A protein surface rich in glycine, alanine and serine offers few large side chains to grip, so a binder must fit closely against the backbone and satisfy its exposed polar groups. This site on an SH3 domain-containing protein from Streptomyces posed that problem, with aromatic residues and lysines among the small ones. All structures and changes in binding described here were computed, and none was checked by experiment.

Target sequence: MGAGIATAPTASAASLPKSCIPAYGVPNKATEAVNLRSGPGTKYKSLGILSKGTRFTPSCMTKGASWLYGKVGNGPNKGKNGWVYGAYMKQAV

Starting 65-residue minibinder: MDEVLRAFLSFLRSSDKEEARRKYLEVADRYFRRNPSSRFRFLQTIREIVRKEGLDEEEVFAFLQ

Predicted complex (target, then binder):
């Protein structure tokens, strides 16, 4: 039976970092073009590029808040989950 | 922000970078849990300091992430 398939949410729990702490979950906007990465750091594979102004809602972040994990809210990468450099993400409020 | 900024400056001046990293992250974790909306402004502030000091932003933030 496909038990693992049936429980595969948009963001897999196995893909979340061990050291990720809860982030403030309001939408952010990209202040620069920014890579959506598979992990917290520039050494991690890029999954796509978010143009300036792209919305991104973080769910967790690194302890130093340099990297945010969350979901892309619009544009070509809408719905993807991944890590972005926090210095390029400003709260849209 | 004074607390987390002071911890960052102490890290820059420390000879024991591993201990200073632990101290910084402890302060940062506590600060950003209490002040979640302050993240962006703080990151701009320390990026400017890193730039003025001639340090590699990528390396600093990878070490202190």
């Amino acid at each position: 039976m496909g038990a693992g398939i049936a429980t595969a949410p948009t963001a897999s729990a196995a893909s979340l970092p061990k050291s990720c702490i809860p982030a403030y979950g309001v939408p952010n906007k990209a202040t620069e073009a920014v890579n959506l990465r598979s992990g917290p750091g520039t050494k991690y594979k890029s999954l796509g590029i978010l143009s300036k102004g792209t919305r991104f809602t973080p769910s967790c972040m690194t302890k130093g808040a340099s990297w945010l994990y969350g979901k892309v809210g619009n544009g070509p990468n809408k719905g993807k989950n991944g890590w972005v450099y926090g210095a390029y993400m400003k709260q849209a409020v | 922000m004074d607390e987390v900024l002071r911890a960052f400056l102490s890290f820059l001046r420390s000879s024991d970078k591993e201990e200073a990293r632990r101290k910084y992250l402890e302060v940062a974790d506590r600060y950003f849990r209490r002040n979640p909306s302050s993240r962006f402004r703080f990151l701009q502030t320390i990026r400017e300091i890193v730039r003025k000091e001639g340090l590699d932003e990528e390396e600093v933030f990878a070490f202190l992430q």

Binder helix 2 lay against target loop residues K63 to A65, helix 3 against G86 to K90, and helix 4 against Y85 and T42. Each variant was made from, and compared with, the best design so far, called the parent sequence.

## S37R

Binder S37, in helix 3, rested against target Y24. With S37R swapped in, the binder was predicted to bind much like the parent sequence. The arginine added a hydrogen bond to Y24, and the binder's P36 backbone gained one to target Q91. These may have been worth little in competition with water, and the substitution was not kept.

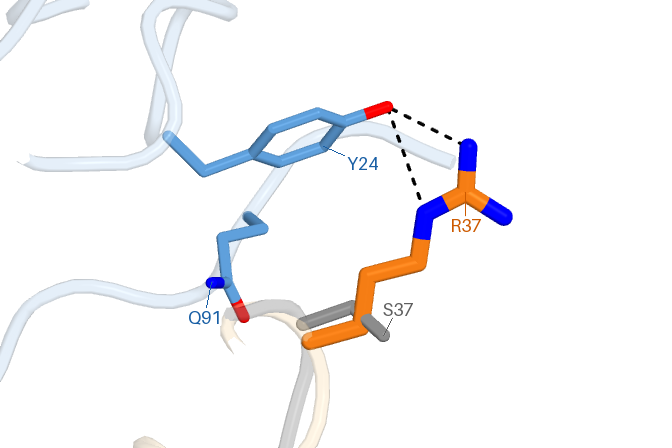
S37R with target Y24 and Q91, showing the old side chain in gray, the new one in orange and target residues in blue. Here and below, any dashes link polar atoms that lie close in one sampled model; a bond that most other predictions lack is treated as absent in the text.

## Q65Y

The binder's terminal Q65 hydrogen-bonded to the target's P40 backbone and, through its own backbone, to T62 and G64. The predicted effect of Q65Y on binding was strongly negative. No reliable binding mode emerged, perhaps because a rigid ring could not reproduce the amide's hydrogen bond.

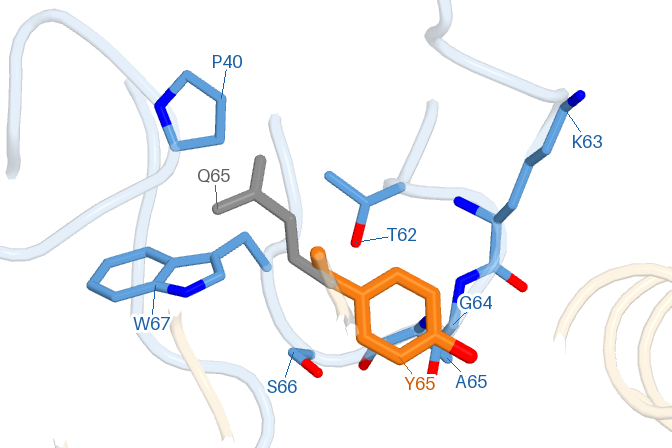
Q65Y overlaid on the parent pose, near target P40, T62, G64 and W67.

## F32N

F32N replaced a helix 2 ring that lay on target G64 and A65. Against the parent sequence, it sharply lowered computed affinity, leaving the binder's position uncertain. Such small residues let a flat ring approach the backbone, which a short polar amide probably covered poorly.

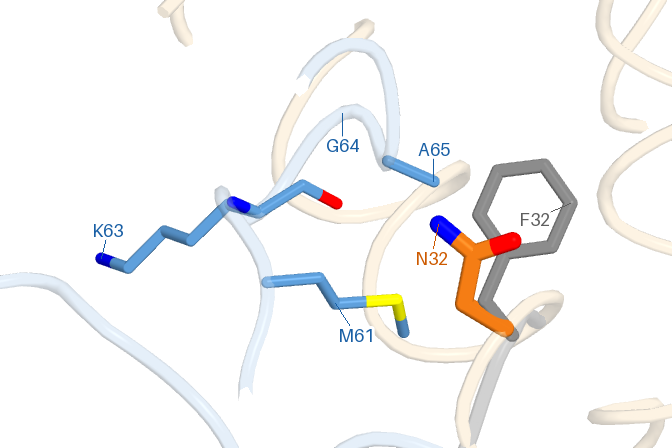
F32N overlaid on the parent pose, near target M61, K63, G64 and A65.

## Q65N

Q65N shortened by one methylene the side chain that reached the target's P40 backbone. Carrying it, the binder was expected to attach far less firmly and could not be placed with confidence. Taken with tyrosine, this suggested a need for an amide at glutamine's reach.

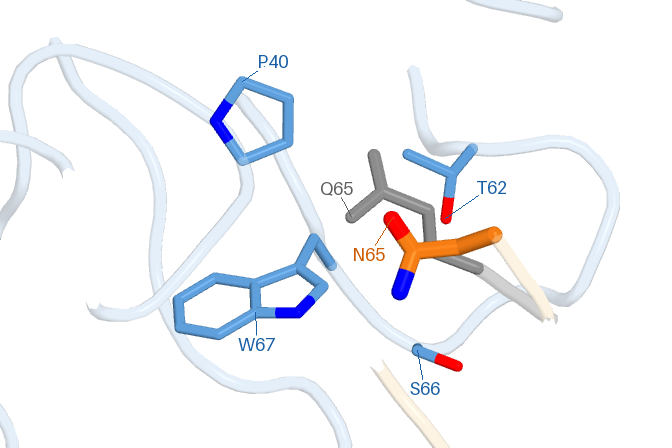
Q65N overlaid on the parent pose, near target P40, T62, S66 and W67.

## L64F

Binder L64, in the terminal loop, only grazed target G64 and S66. With L64F, predicted binding went far down. The ring found no lasting target contact, although binder L43 gained packing against target A65. These contacts did not explain so large a loss.

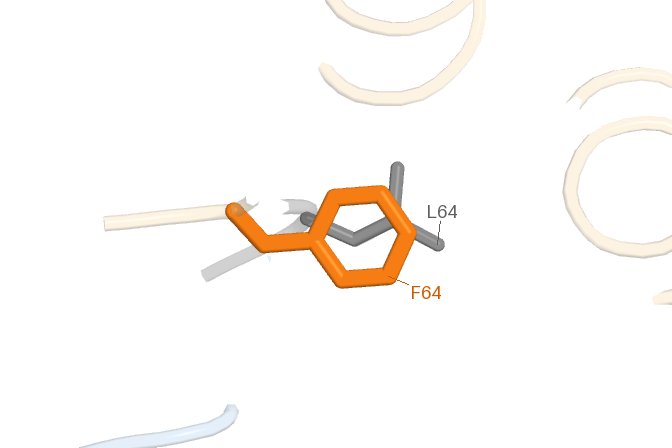
L64F, with no target residue close enough to draw.

## E57P

Binder E57, in helix 4, hydrogen-bonded to target Y85. Swapping in E57P gave a much weaker predicted binder with no dependable pose. Proline removes both the carboxylate and the backbone NH, so a lost bond or a disturbed helix could have been responsible.

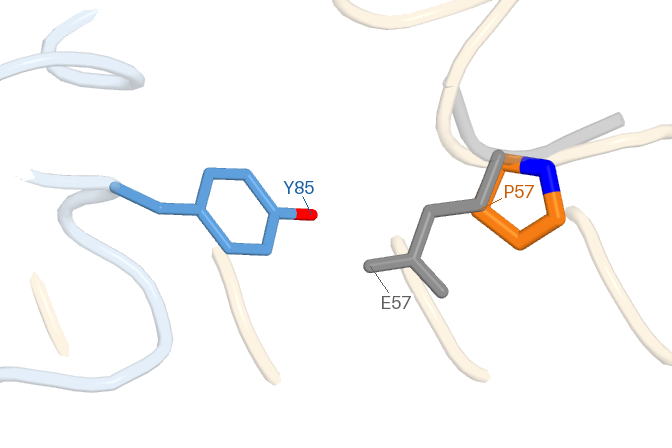
E57P overlaid on the parent pose, near target Y85.

## L25M

Binder L25, in helix 2, leaned against target K63. The modelled effect of L25M was strongly negative, and the complex was poorly defined. Branched leucine may have supported the lysine's aliphatic stem better than flexible methionine, though the size of the loss remained unexplained.

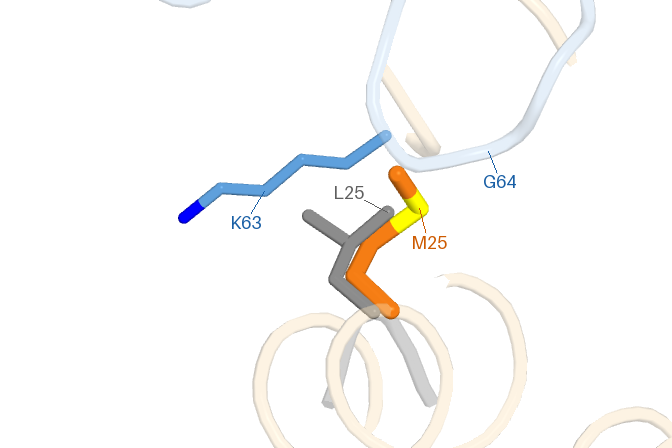
L25M overlaid on the parent pose, near target K63 and G64.

## D29G

One turn along, binder D29 also touched target K63. Relative to the parent sequence, D29G greatly reduced predicted affinity and gave no trustworthy pose. Losing a negative charge beside the lysine was a plausible cause, and glycine may also have loosened the helix.

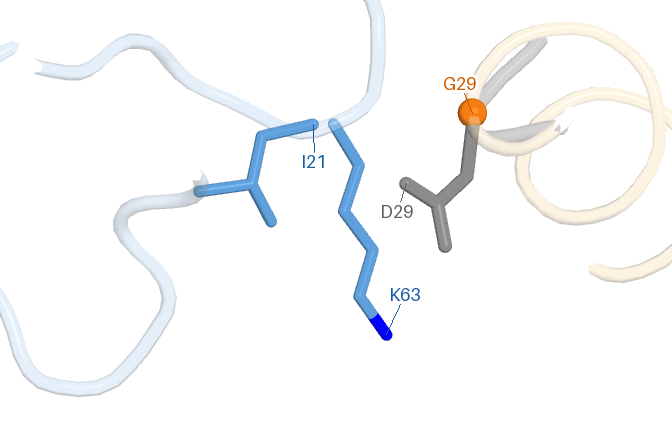
D29G overlaid on the parent pose, near target I21 and K63.

## D29L

D29L exchanged the same aspartate beside target K63 for a hydrophobic side chain. The binder carrying it was predicted to hold far less firmly, with no settled orientation. Leucine suits helices, so the missing carboxylate seemed a better shared explanation than helix stability.

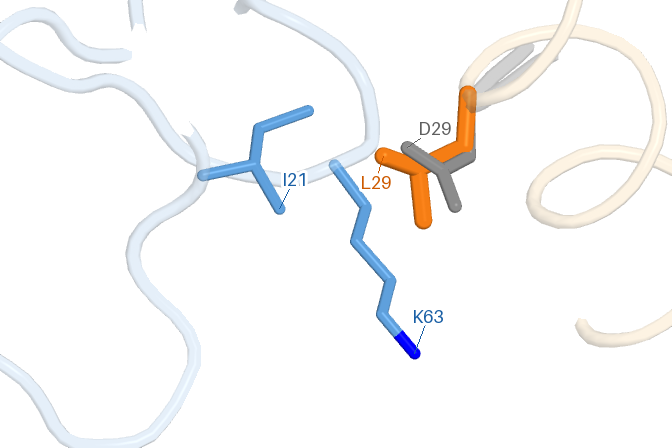
D29L overlaid on the parent pose, near target I21 and K63.

## R39F

From helix 3, binder R39 hydrogen-bonded to target N28 and the backbones of G86 and M89, while lying against A65 and L68. With R39F, computed binding fell far below that of the parent sequence. No convincing complex formed, probably because phenylalanine could supply none of those side-chain hydrogen bonds.

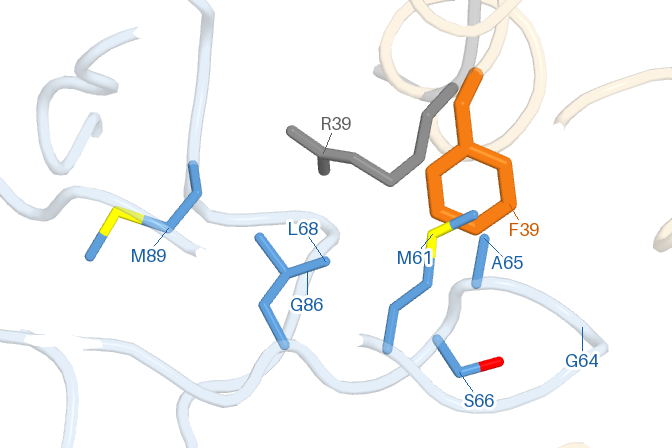
R39F overlaid on the parent pose, near target A65, L68, G86 and M89.

## Q44F

Binder Q44, also in helix 3, hydrogen-bonded to the target's A87 backbone. With Q44F swapped in, the binder came out much weaker in the prediction, and its placement was doubtful. A nonpolar ring would presumably have left that backbone group without its partner.

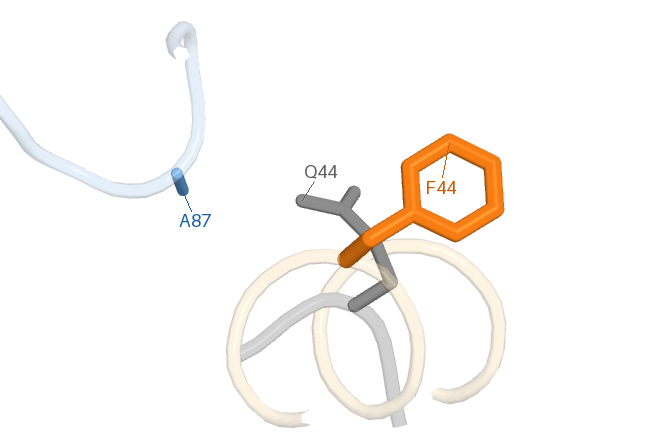
Q44F with target A87.

## R39H

R39H put an imidazole in place of the arginine that bridged target N28, G86 and M89. Its predicted effect was strongly negative, with no secure pose. Histidine can donate a hydrogen bond but, like phenylalanine, probably lacked the reach and multiple donors to span these groups.

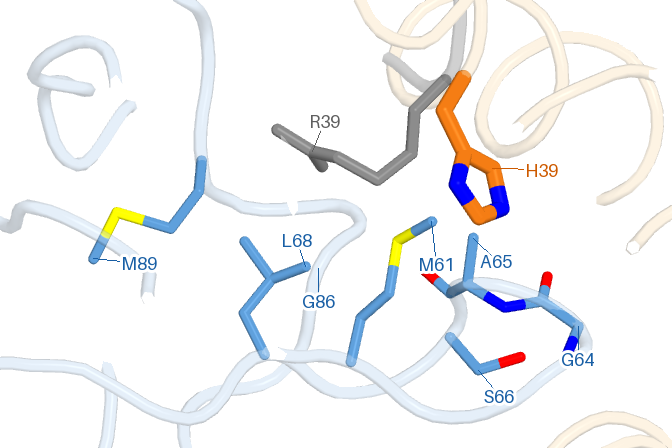
R39H overlaid on the parent pose, near target A65, L68, G86 and M89.

## A28P

Binder A28, in helix 2, made only glancing contact with target K63 and G64. Compared with the parent sequence, A28P steeply lowered modelled affinity and left the interface unresolved. Proline likely distorted the helix that presented binder L25, D29 and F32.

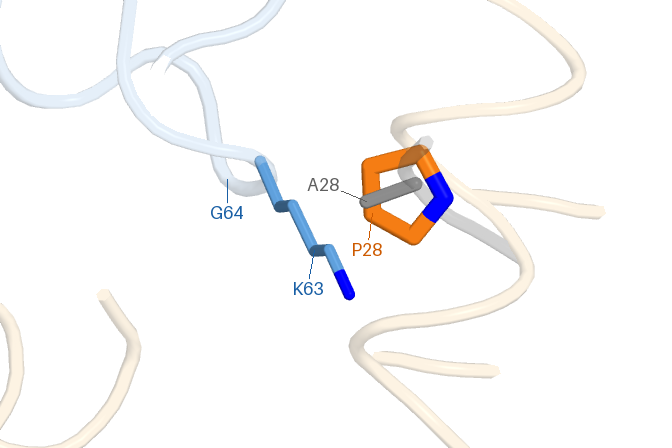
A28P overlaid on the parent pose, near target K63 and G64.

## D29Q

D29Q replaced the aspartate against target K63 with a longer, neutral amide. Carrying it, the binder was expected to attach much less firmly, again without a reliable pose. All three replacements here removed the charge, which pointed to electrostatic attraction, although the modelled parent showed packing rather than a salt bridge.

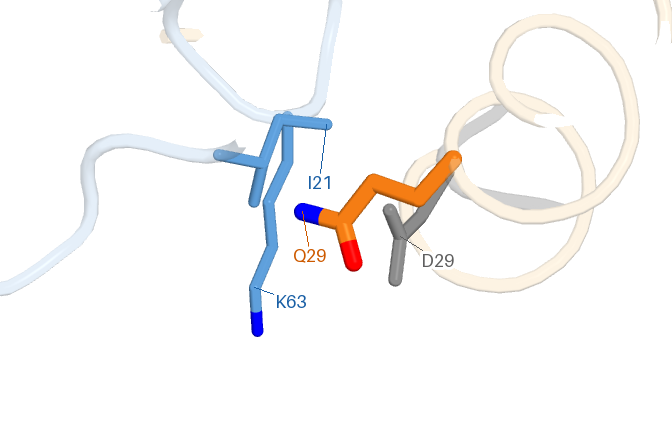
D29Q overlaid on the parent pose, near target I21 and K63.

## F61A

Binder F61, in helix 4, sat against target S66 and Y85. With F61A, predicted binding went up, and this variant became the parent sequence.

A61 still touched Y85, and now both packed against target W67 and hydrogen-bonded to it through the binder backbone. Binder L43 gained contact with target A65. In exchange, binder S37 left target Y24, and binder Q65 lost its backbone hydrogen bonds to target T62 and G64. Removing the ring probably let helix 4 settle closer to the tryptophan, a fit that outweighed those losses.

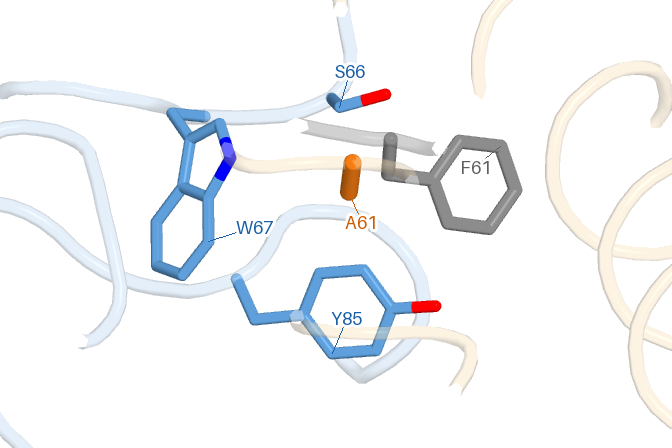
F61A with target S66, W67 and Y85.

## L64Q

In the new parent sequence, binder L64 just brushed target G64. Swapping in L64Q produced a far weaker predicted binder with no clear binding mode. Since both an aromatic and a polar replacement fared badly, leucine may have served the binder's own packing.

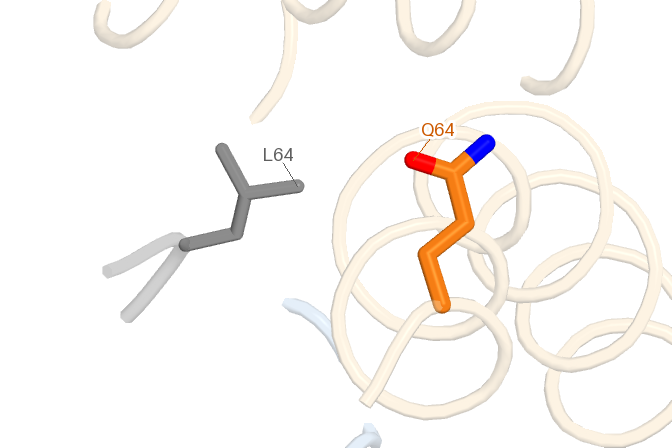
L64Q overlaid on the parent pose, with no target residue close enough to draw.

## L43P

Binder L43, in helix 3, nestled among target A65, S66, G86 and A87. The computed effect of L43P was strongly negative, and the docking became uncertain. Proline probably both uncovered this patch and bent the helix bearing binder R39 and Q44.

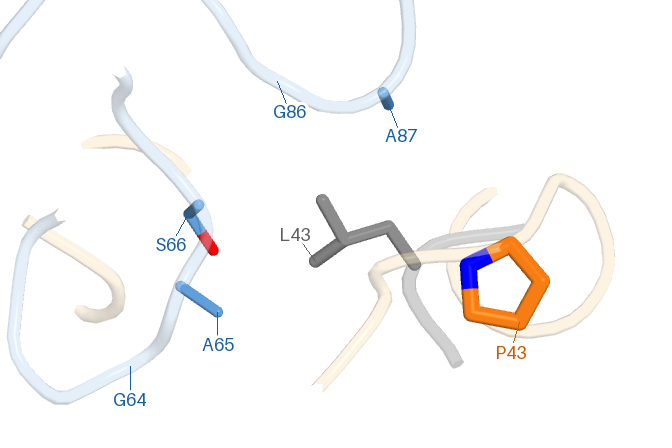
L43P overlaid on the parent pose, near target A65, S66, G86 and A87.

## F40Y

Binder F40, in helix 3, contacted target T31, M89 and K90. Against the parent sequence, F40Y raised predicted affinity and was carried forward with F61A. Tyrosine kept the packing against M89 and K90, lost T31 and made no new hydrogen bond to the target. The contacts therefore did not explain the gain, though a hydroxyl might suit a partly solvated position beside a lysine.

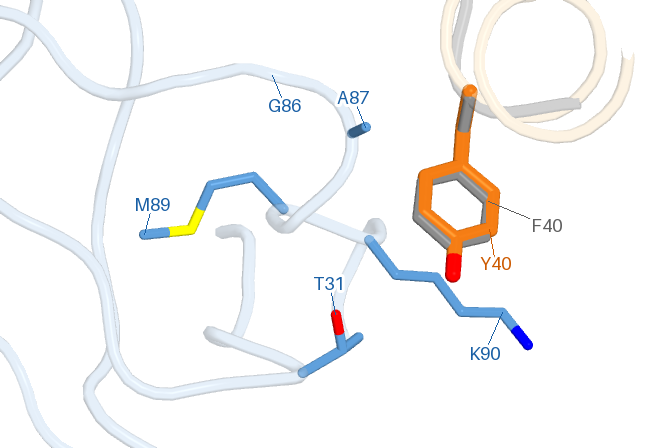
F40Y with target T31, A87, M89 and K90.

## Q44A

Q44A trimmed to a methyl group the glutamine that bonded to the target's A87 backbone. This variant was predicted to attach far less firmly and had no well-defined pose. With small and large nonpolar replacements both unfavorable, the missing hydrogen bond seemed a likelier cause than crowding.

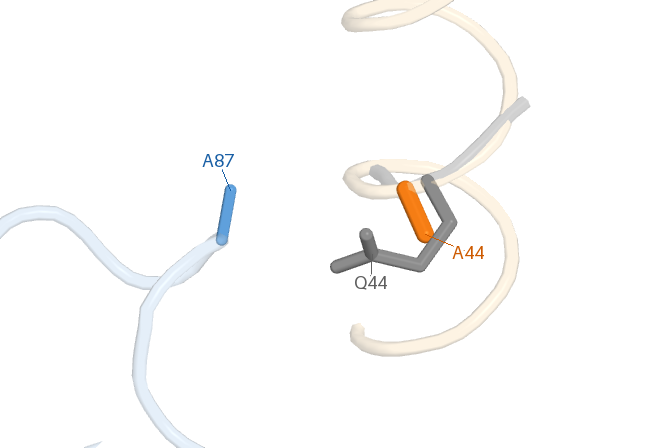
Q44A overlaid on the parent pose, near target A87.

## What the target wants from a binder

The best design combined F40Y/F61A, with a confidently modelled interface and better predicted binding than the start.

Final sequence: MDEVLRAFLSFLRSSDKEEARRKYLEVADRYFRRNPSSRYRFLQTIREIVRKEGLDEEEVAAFLQ

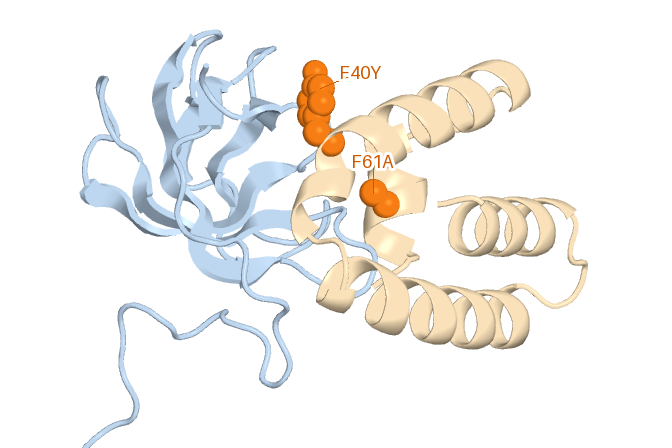
The final complex, with the target pale blue, the binder pale orange and the F40Y/F61A side chains as orange spheres.

The predictions favored long polar side chains that reach the target's backbone: binder R39 for G86 and M89, Q44 for A87, and Q65 for P40. They also favored nonpolar cover over the target's small residues, supplied by binder F32 and L43, and leucine at binder position 25 with aspartate at 29 beside target K63. Tyrosine was preferred at binder position 40, against target M89 and K90, and a small alanine at 61, against target W67 and Y85.

The predictions argued against putting proline in the contacting helices, shortening the backbone-binding side chains or replacing them with rings, neutralizing binder D29, and changing binder L64, however little it touched the target.